Mutating a minibinder against a gluconate 2-dehydrogenase subunit 3 family protein

Target, from Myxococcota: MKRRSFLQLAASQLAIGPVGLGVLQACTPPPPEDWRPLALRAATYFPQEDLESARVVGARFLDAVGREEAPLEAELSATLEGLRTSAPEADREVWRDRIARDFEALDTRDVGGWVFAATECHLAALVAMFELRAADLEPPA

Starting binder, 64 residues: RRRYERLRKRSFRSFEARRRFLKELTENDKEILREIMEDPEAKAFFKFKFAFSGLEEELKRVFA

Modelled complex:
């Protein structure tokens, strides 16, 4: 009778309102692997000593997105596209300009009581969802 | 302490504004910031506020 009931119990918690606060949408599912090259690229924009800060802030941002039940892909959409199309050589200045435009447009997020540009939150989120560290930035081809 | 709260809420319109913020800190301001930054999470958020700025050496002086 109970050979698979553990799986049924896991499925049944979907119906509870507090569960909807972020269990399924707070980056509980693994991120799409095709985002990993983009996240690696994003991580190169940070000094190595700042990757821990990016992971901390990014994790907090992802938790907030999950609590709001917002689709993560939609939130990151423009930043993911920008990462796909950016020239490697000019990337940091391009991203500094995008962050400045976010602030000018008031496209900001409140993360733990701090205000950041949406784009800098998105870059940090990518670093956090793949838990990227300096060792992960060893040269790709 | 009011400078810390302004830092948290400030939407620095440019990276040059971030540089000016660090340059204008008094020694008293830095002392207060160092006390607040004893909290690892606060330190991480503070550092992230400046992560794209190219201000690593200026930040070292704040934490020195």

The site comprised a target strand segment, V111 to F116, and neighbouring helices, with hydrophobic side chains bordered by charged ones such as D50, R60 and E120. Structures were computed rather than measured, as was each mutation's effect on binding. All mutations were in the binder, and each variant was built on and compared with the template, the best design so far.

1. F46→D + K49→I was, in summary, a large predicted setback. Binder F46 had grazed target W114, while K49 had lain against target W114 and F116 and hydrogen-bonded to the V115 backbone. The variant could not be placed reliably, so its contacts offered no explanation.

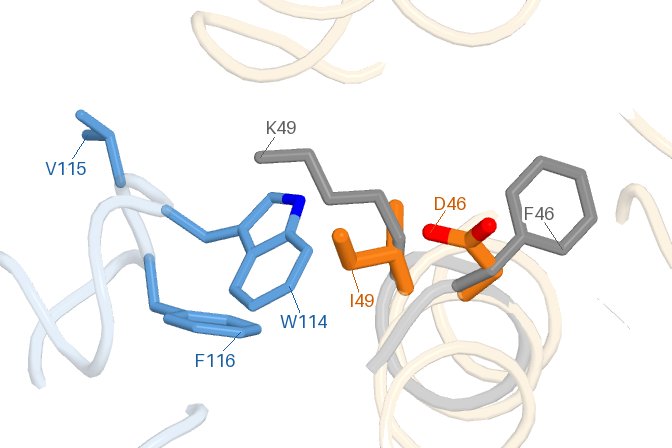
F46→D + K49→I near target W114, V115 and F116, with old side chains gray, new ones orange and target residues blue. Throughout, dashed lines are the polar contacts of just the one model drawn; a bond that most other predictions lack is treated as absent in the text.

2. For R8→Y + K49→W, the computed verdict was neutral. Tryptophan reproduced the lysine's contacts, suggesting room for a ring at binder position 49. Tyrosine lost the arginine's hydrogen bonds to target G112 and V115 and only brushed W114. The template was retained.

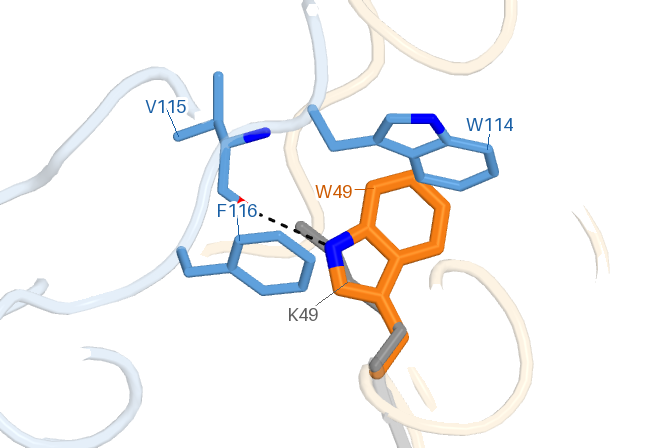
K49→W beside target W114, V115 and F116.

3. The K9→R + A44→V variant, modelled with the target, seemed to bind about as well as the template, which was kept. Arginine gained packing against target V115. Valine still touched target S53 and V56, but the backbone hydrogen bond to S53 disappeared.

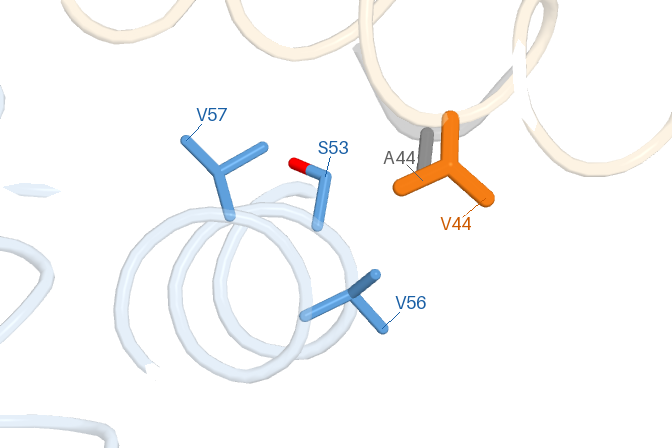
A44→V beside target S53, V56 and V57.

4. When F48→M + K49→M was modelled, the complex was stabilized. Binder M48 kept most of the phenylalanine's partners, including target F46, A54, V57 and F116. Binder M49 stayed against target W114 and F116 without the lysine's hydrogen bond to the V115 backbone, which binder R18 now engaged. Flexible, uncharged chains may have suited this hydrophobic surface, though neither mutation was tested alone. This variant became the template.

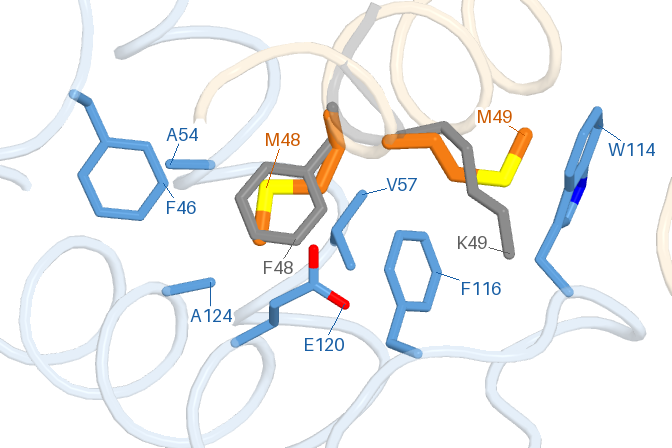
F48→M + K49→M among target F46, A54, V57, W114 and F116.

5. R8→K + R13→G, placed in the template, seemed unfavorable to predicted binding. Lysine preserved packing against target G113 and W114 and added a hydrogen bond to the G112 backbone. Glycine largely gave up contact with target V115 and, being a poor helix former, may have loosened the binder's first helix.

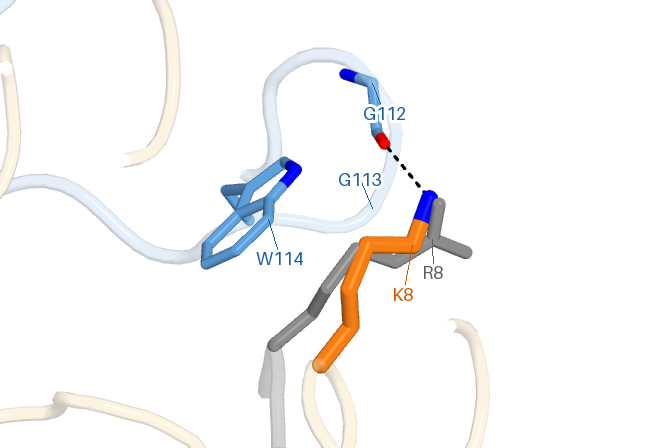
R8→K beside target G112, G113 and W114.

6. The R8→K + F12→S + F63→L variant gained predicted affinity and became the template. Lysine again bonded to target G112. Where binder F12 had only skimmed the surface, the small, polar serine settled against target V115 and hydrogen-bonded to its backbone. Binder I36 reached target W114, while position 63 made no lasting contact before or after. Since R8→K also occurred in variant 5, its companions probably made the difference.

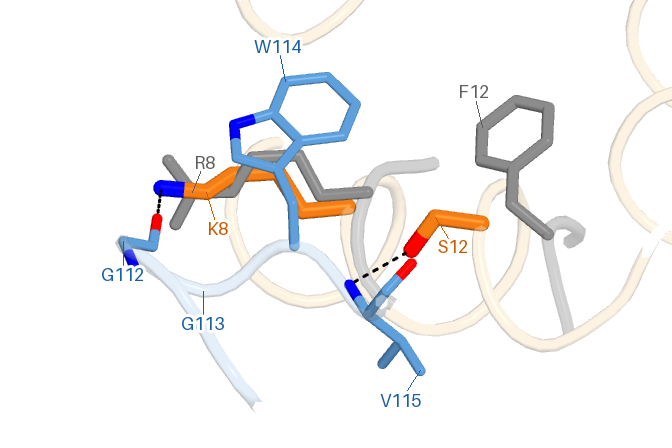
R8→K + F12→S along target G112 to V115.

7. E5→M + R18→K + F45→Y amounted to a predicted setback. Lysine kept the salt bridge to target E120 but lost the arginine's packing against F103 and hydrogen bond to V115, suggesting that charge alone was insufficient. Tyrosine exchanged contact with target R60 for G112, and binder position 5 lost a marginal contact.

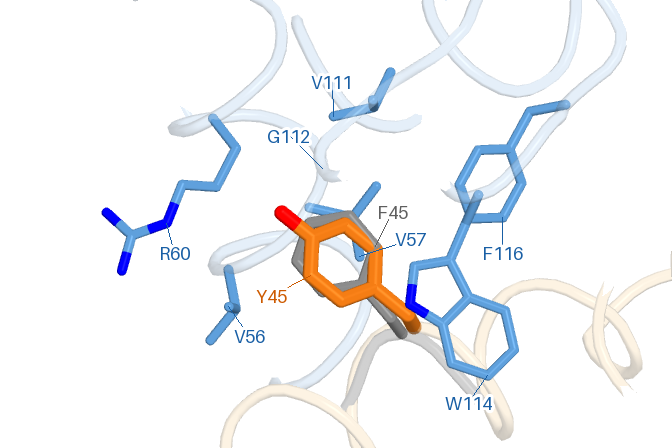
F45→Y among target V57, R60, V111, G112, W114 and F116.

8. For F15→L + S53→T, the computed verdict was a loss. Leucine still met target R96 and I99 but no longer A100 or F103, so the broad phenyl ring probably covered that helix better. Binder position 53 had no stable target contact with either side chain.

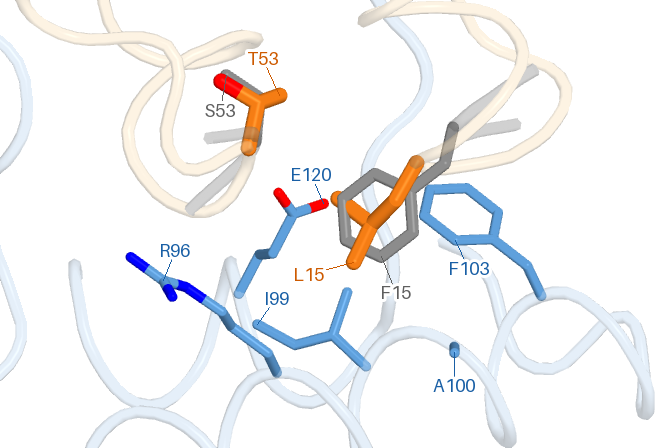
F15→L + S53→T with target R96, I99, A100 and F103.

9. Modelled in the complex, K8→F + I36→Y appeared to be a much weaker binder. Tyrosine rested against target W114, as isoleucine had. Phenylalanine lost the lysine's hydrogen bond to target G112 and most of its packing, perhaps because a phenyl ring has no donor to offer a backbone carbonyl.

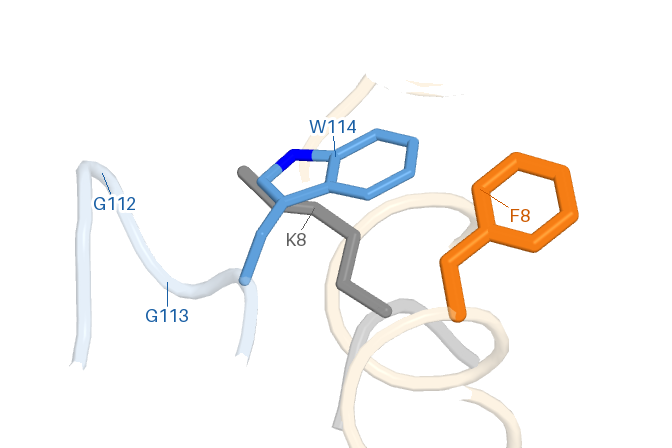
K8→F beside target G112, G113 and W114.

10. When A44→I + A51→T was modelled, the complex was greatly destabilized. Local contacts did not explain this: isoleucine kept those with target S53 and V56, while threonine stayed against target F46 and hydrogen-bonded to D50. The β-branched side chains may have shifted the binder, since its K8, R13 and I36 lost interactions with the strand segment.

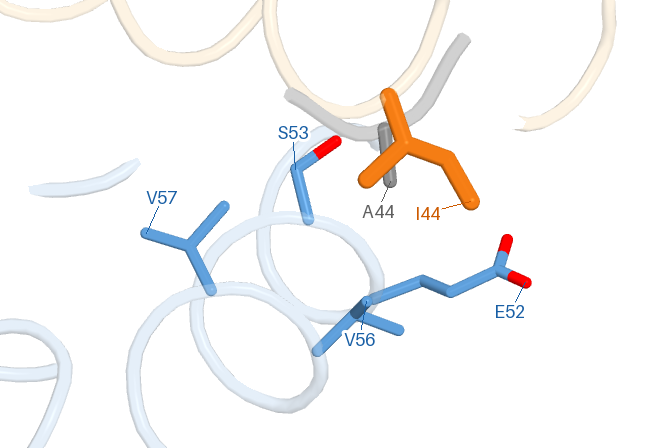
A44→I beside target E52, S53, V56 and V57.

11. In the template, K8→H + M48→Y seemed unfavorable to predicted binding. Histidine hydrogen-bonded to target G113 instead of G112. Tyrosine added target S53, A124 and a bond to the E120 backbone, but lost target F46, and binder I36 left W114. New contacts thus did not guarantee a better fit.

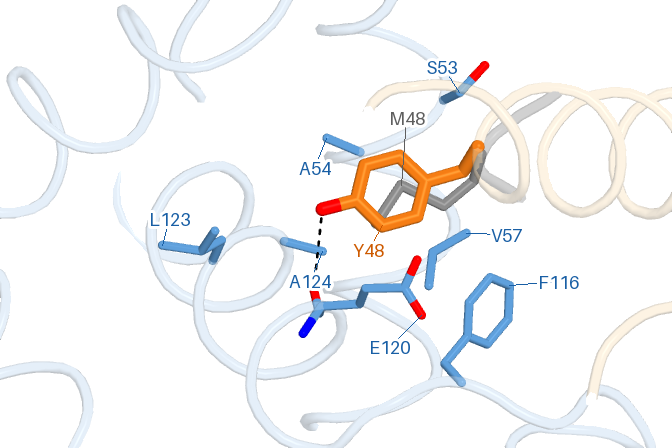
M48→Y among target S53, A54, V57, F116, E120 and A124.

12. The S12→V + K47→R + M49→Y variant lost much predicted affinity. Binder S12 had bonded to target V115, M49 had lain against target W114 and F116, and K47 had been peripheral. Losing the serine hydroxyl might have mattered, but no trustworthy arrangement of the complex emerged to show this.

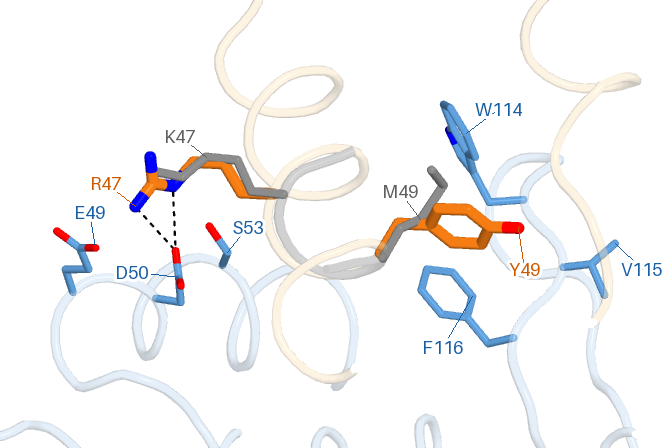
K47→R + M49→Y near target E49, D50, S53, W114 and F116.

13. R13→F + F45→W was, overall, a large predicted setback. Binder position 13 lost its packing against target V115. Tryptophan kept the phenylalanine's partners and added target V56, G112 and a hydrogen bond to V111. However, binder S12, I36 and A51 all lost interactions, possibly because the larger ring displaced the binder.

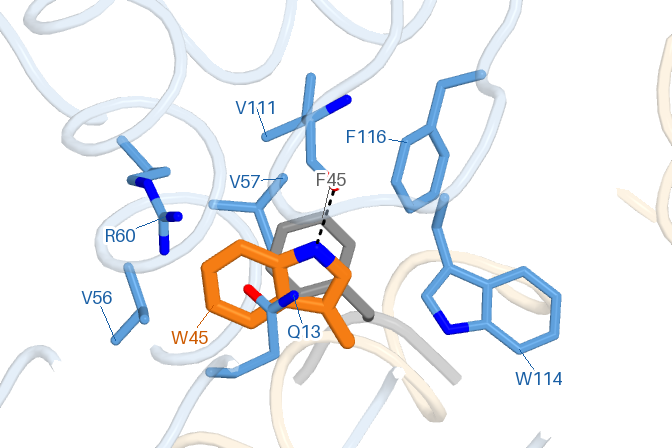
F45→W near target V56, R60, V111 and W114, with the old binder laid onto the new pose.

14. For E5→T + A51→E, the computed verdict was a loss. Binder position 5 gave up only a glancing contact with target G113. Glutamate kept the alanine's partners and reached target P47, but put a negative charge beside target D50, a likely source of repulsion.

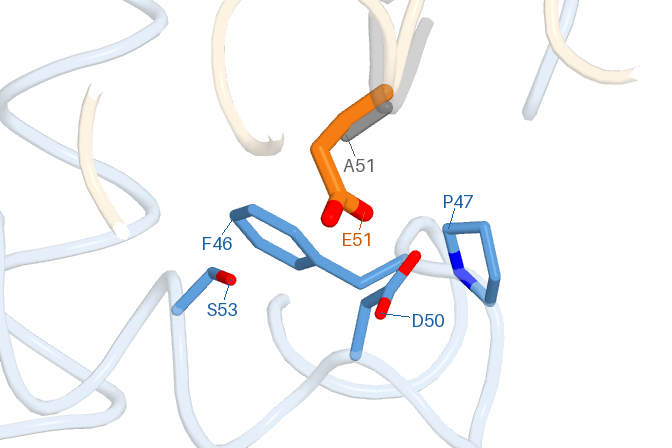
A51→E beside target F46, P47, D50 and S53.

15. The F15→D + F52→Q variant, as modelled, seemed a far weaker binder. Binder F15 had covered target R96, I99, A100 and F103, and binder F52 had met target Y45, F46, I99 and L123. Polar replacements presumably suited these largely hydrophobic patches poorly, although the variant's position was too uncertain to confirm this.

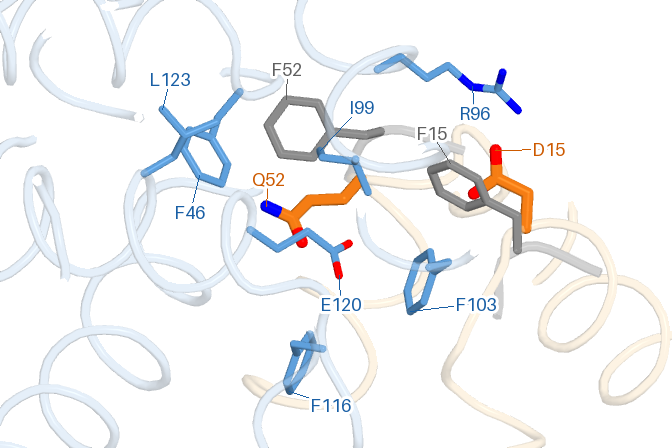
F15→D + F52→Q laid onto the earlier design's pose, near target F46, R96, I99, F103 and L123.

16. When K9→R + S14→N was modelled, the complex was stabilized, and both mutations were kept. Asparagine packed against target F103, which serine had hardly reached. Arginine lost the lysine's salt bridge to target D110 and only brushed G113 and V115. The added packing may have helped, but the two effects were not separated.

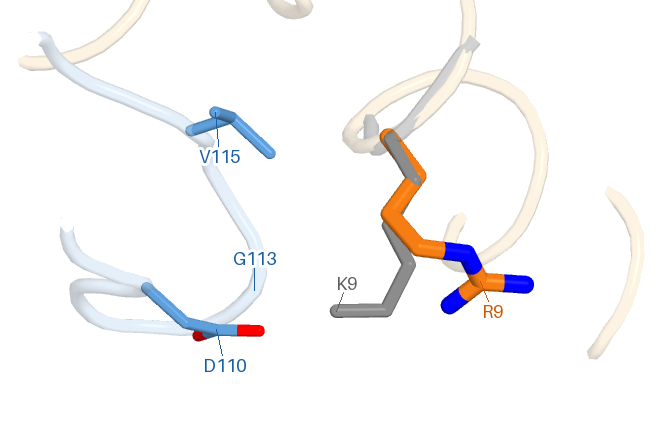
K9→R near target D110, G113 and V115.

Variant 16 was the best design, predicted to be far better than the start. It carried R8→K + K9→R + F12→S + S14→N + F48→M + K49→M + F63→L.

Final binder: RRRYERLKRRSSRNFEARRRFLKELTENDKEILREIMEDPEAKAFFKMMFAFSGLEEELKRVLA

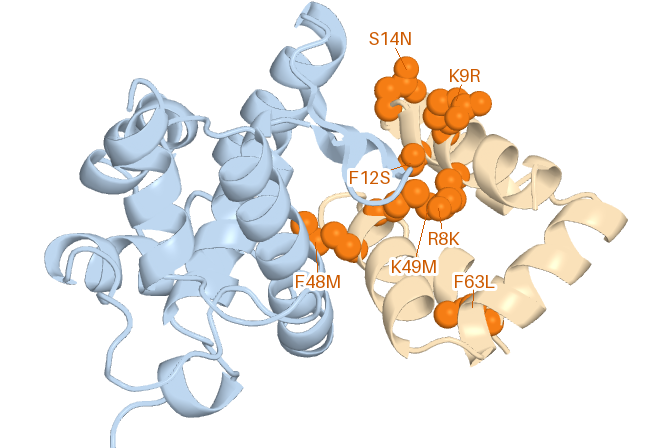
The final complex, with the target pale blue, the binder pale orange and side chains that differ from the start as orange spheres.

Against this target, the predictions favored a hydrophobic core on the binder: phenylalanines at 15, 45 and 52, methionines at 48 and 49, and I36 and F46 against target W114. Around it, they favored hydrogen-bond donors facing the strand backbone, with binder K8 at target G112 and binder S12 and R18 at target V115. Binder R18 and E41 paired with target E120 and R60, while binder N14 met target F103.

The predictions disfavored variants with polar replacements for the binder's interface phenylalanines, larger rings at 45, tyrosine at 48, an acid at 51, or β-branched residues replacing both alanines at 44 and 51. Because mutations always came in combination, each of these preferences remained an inference.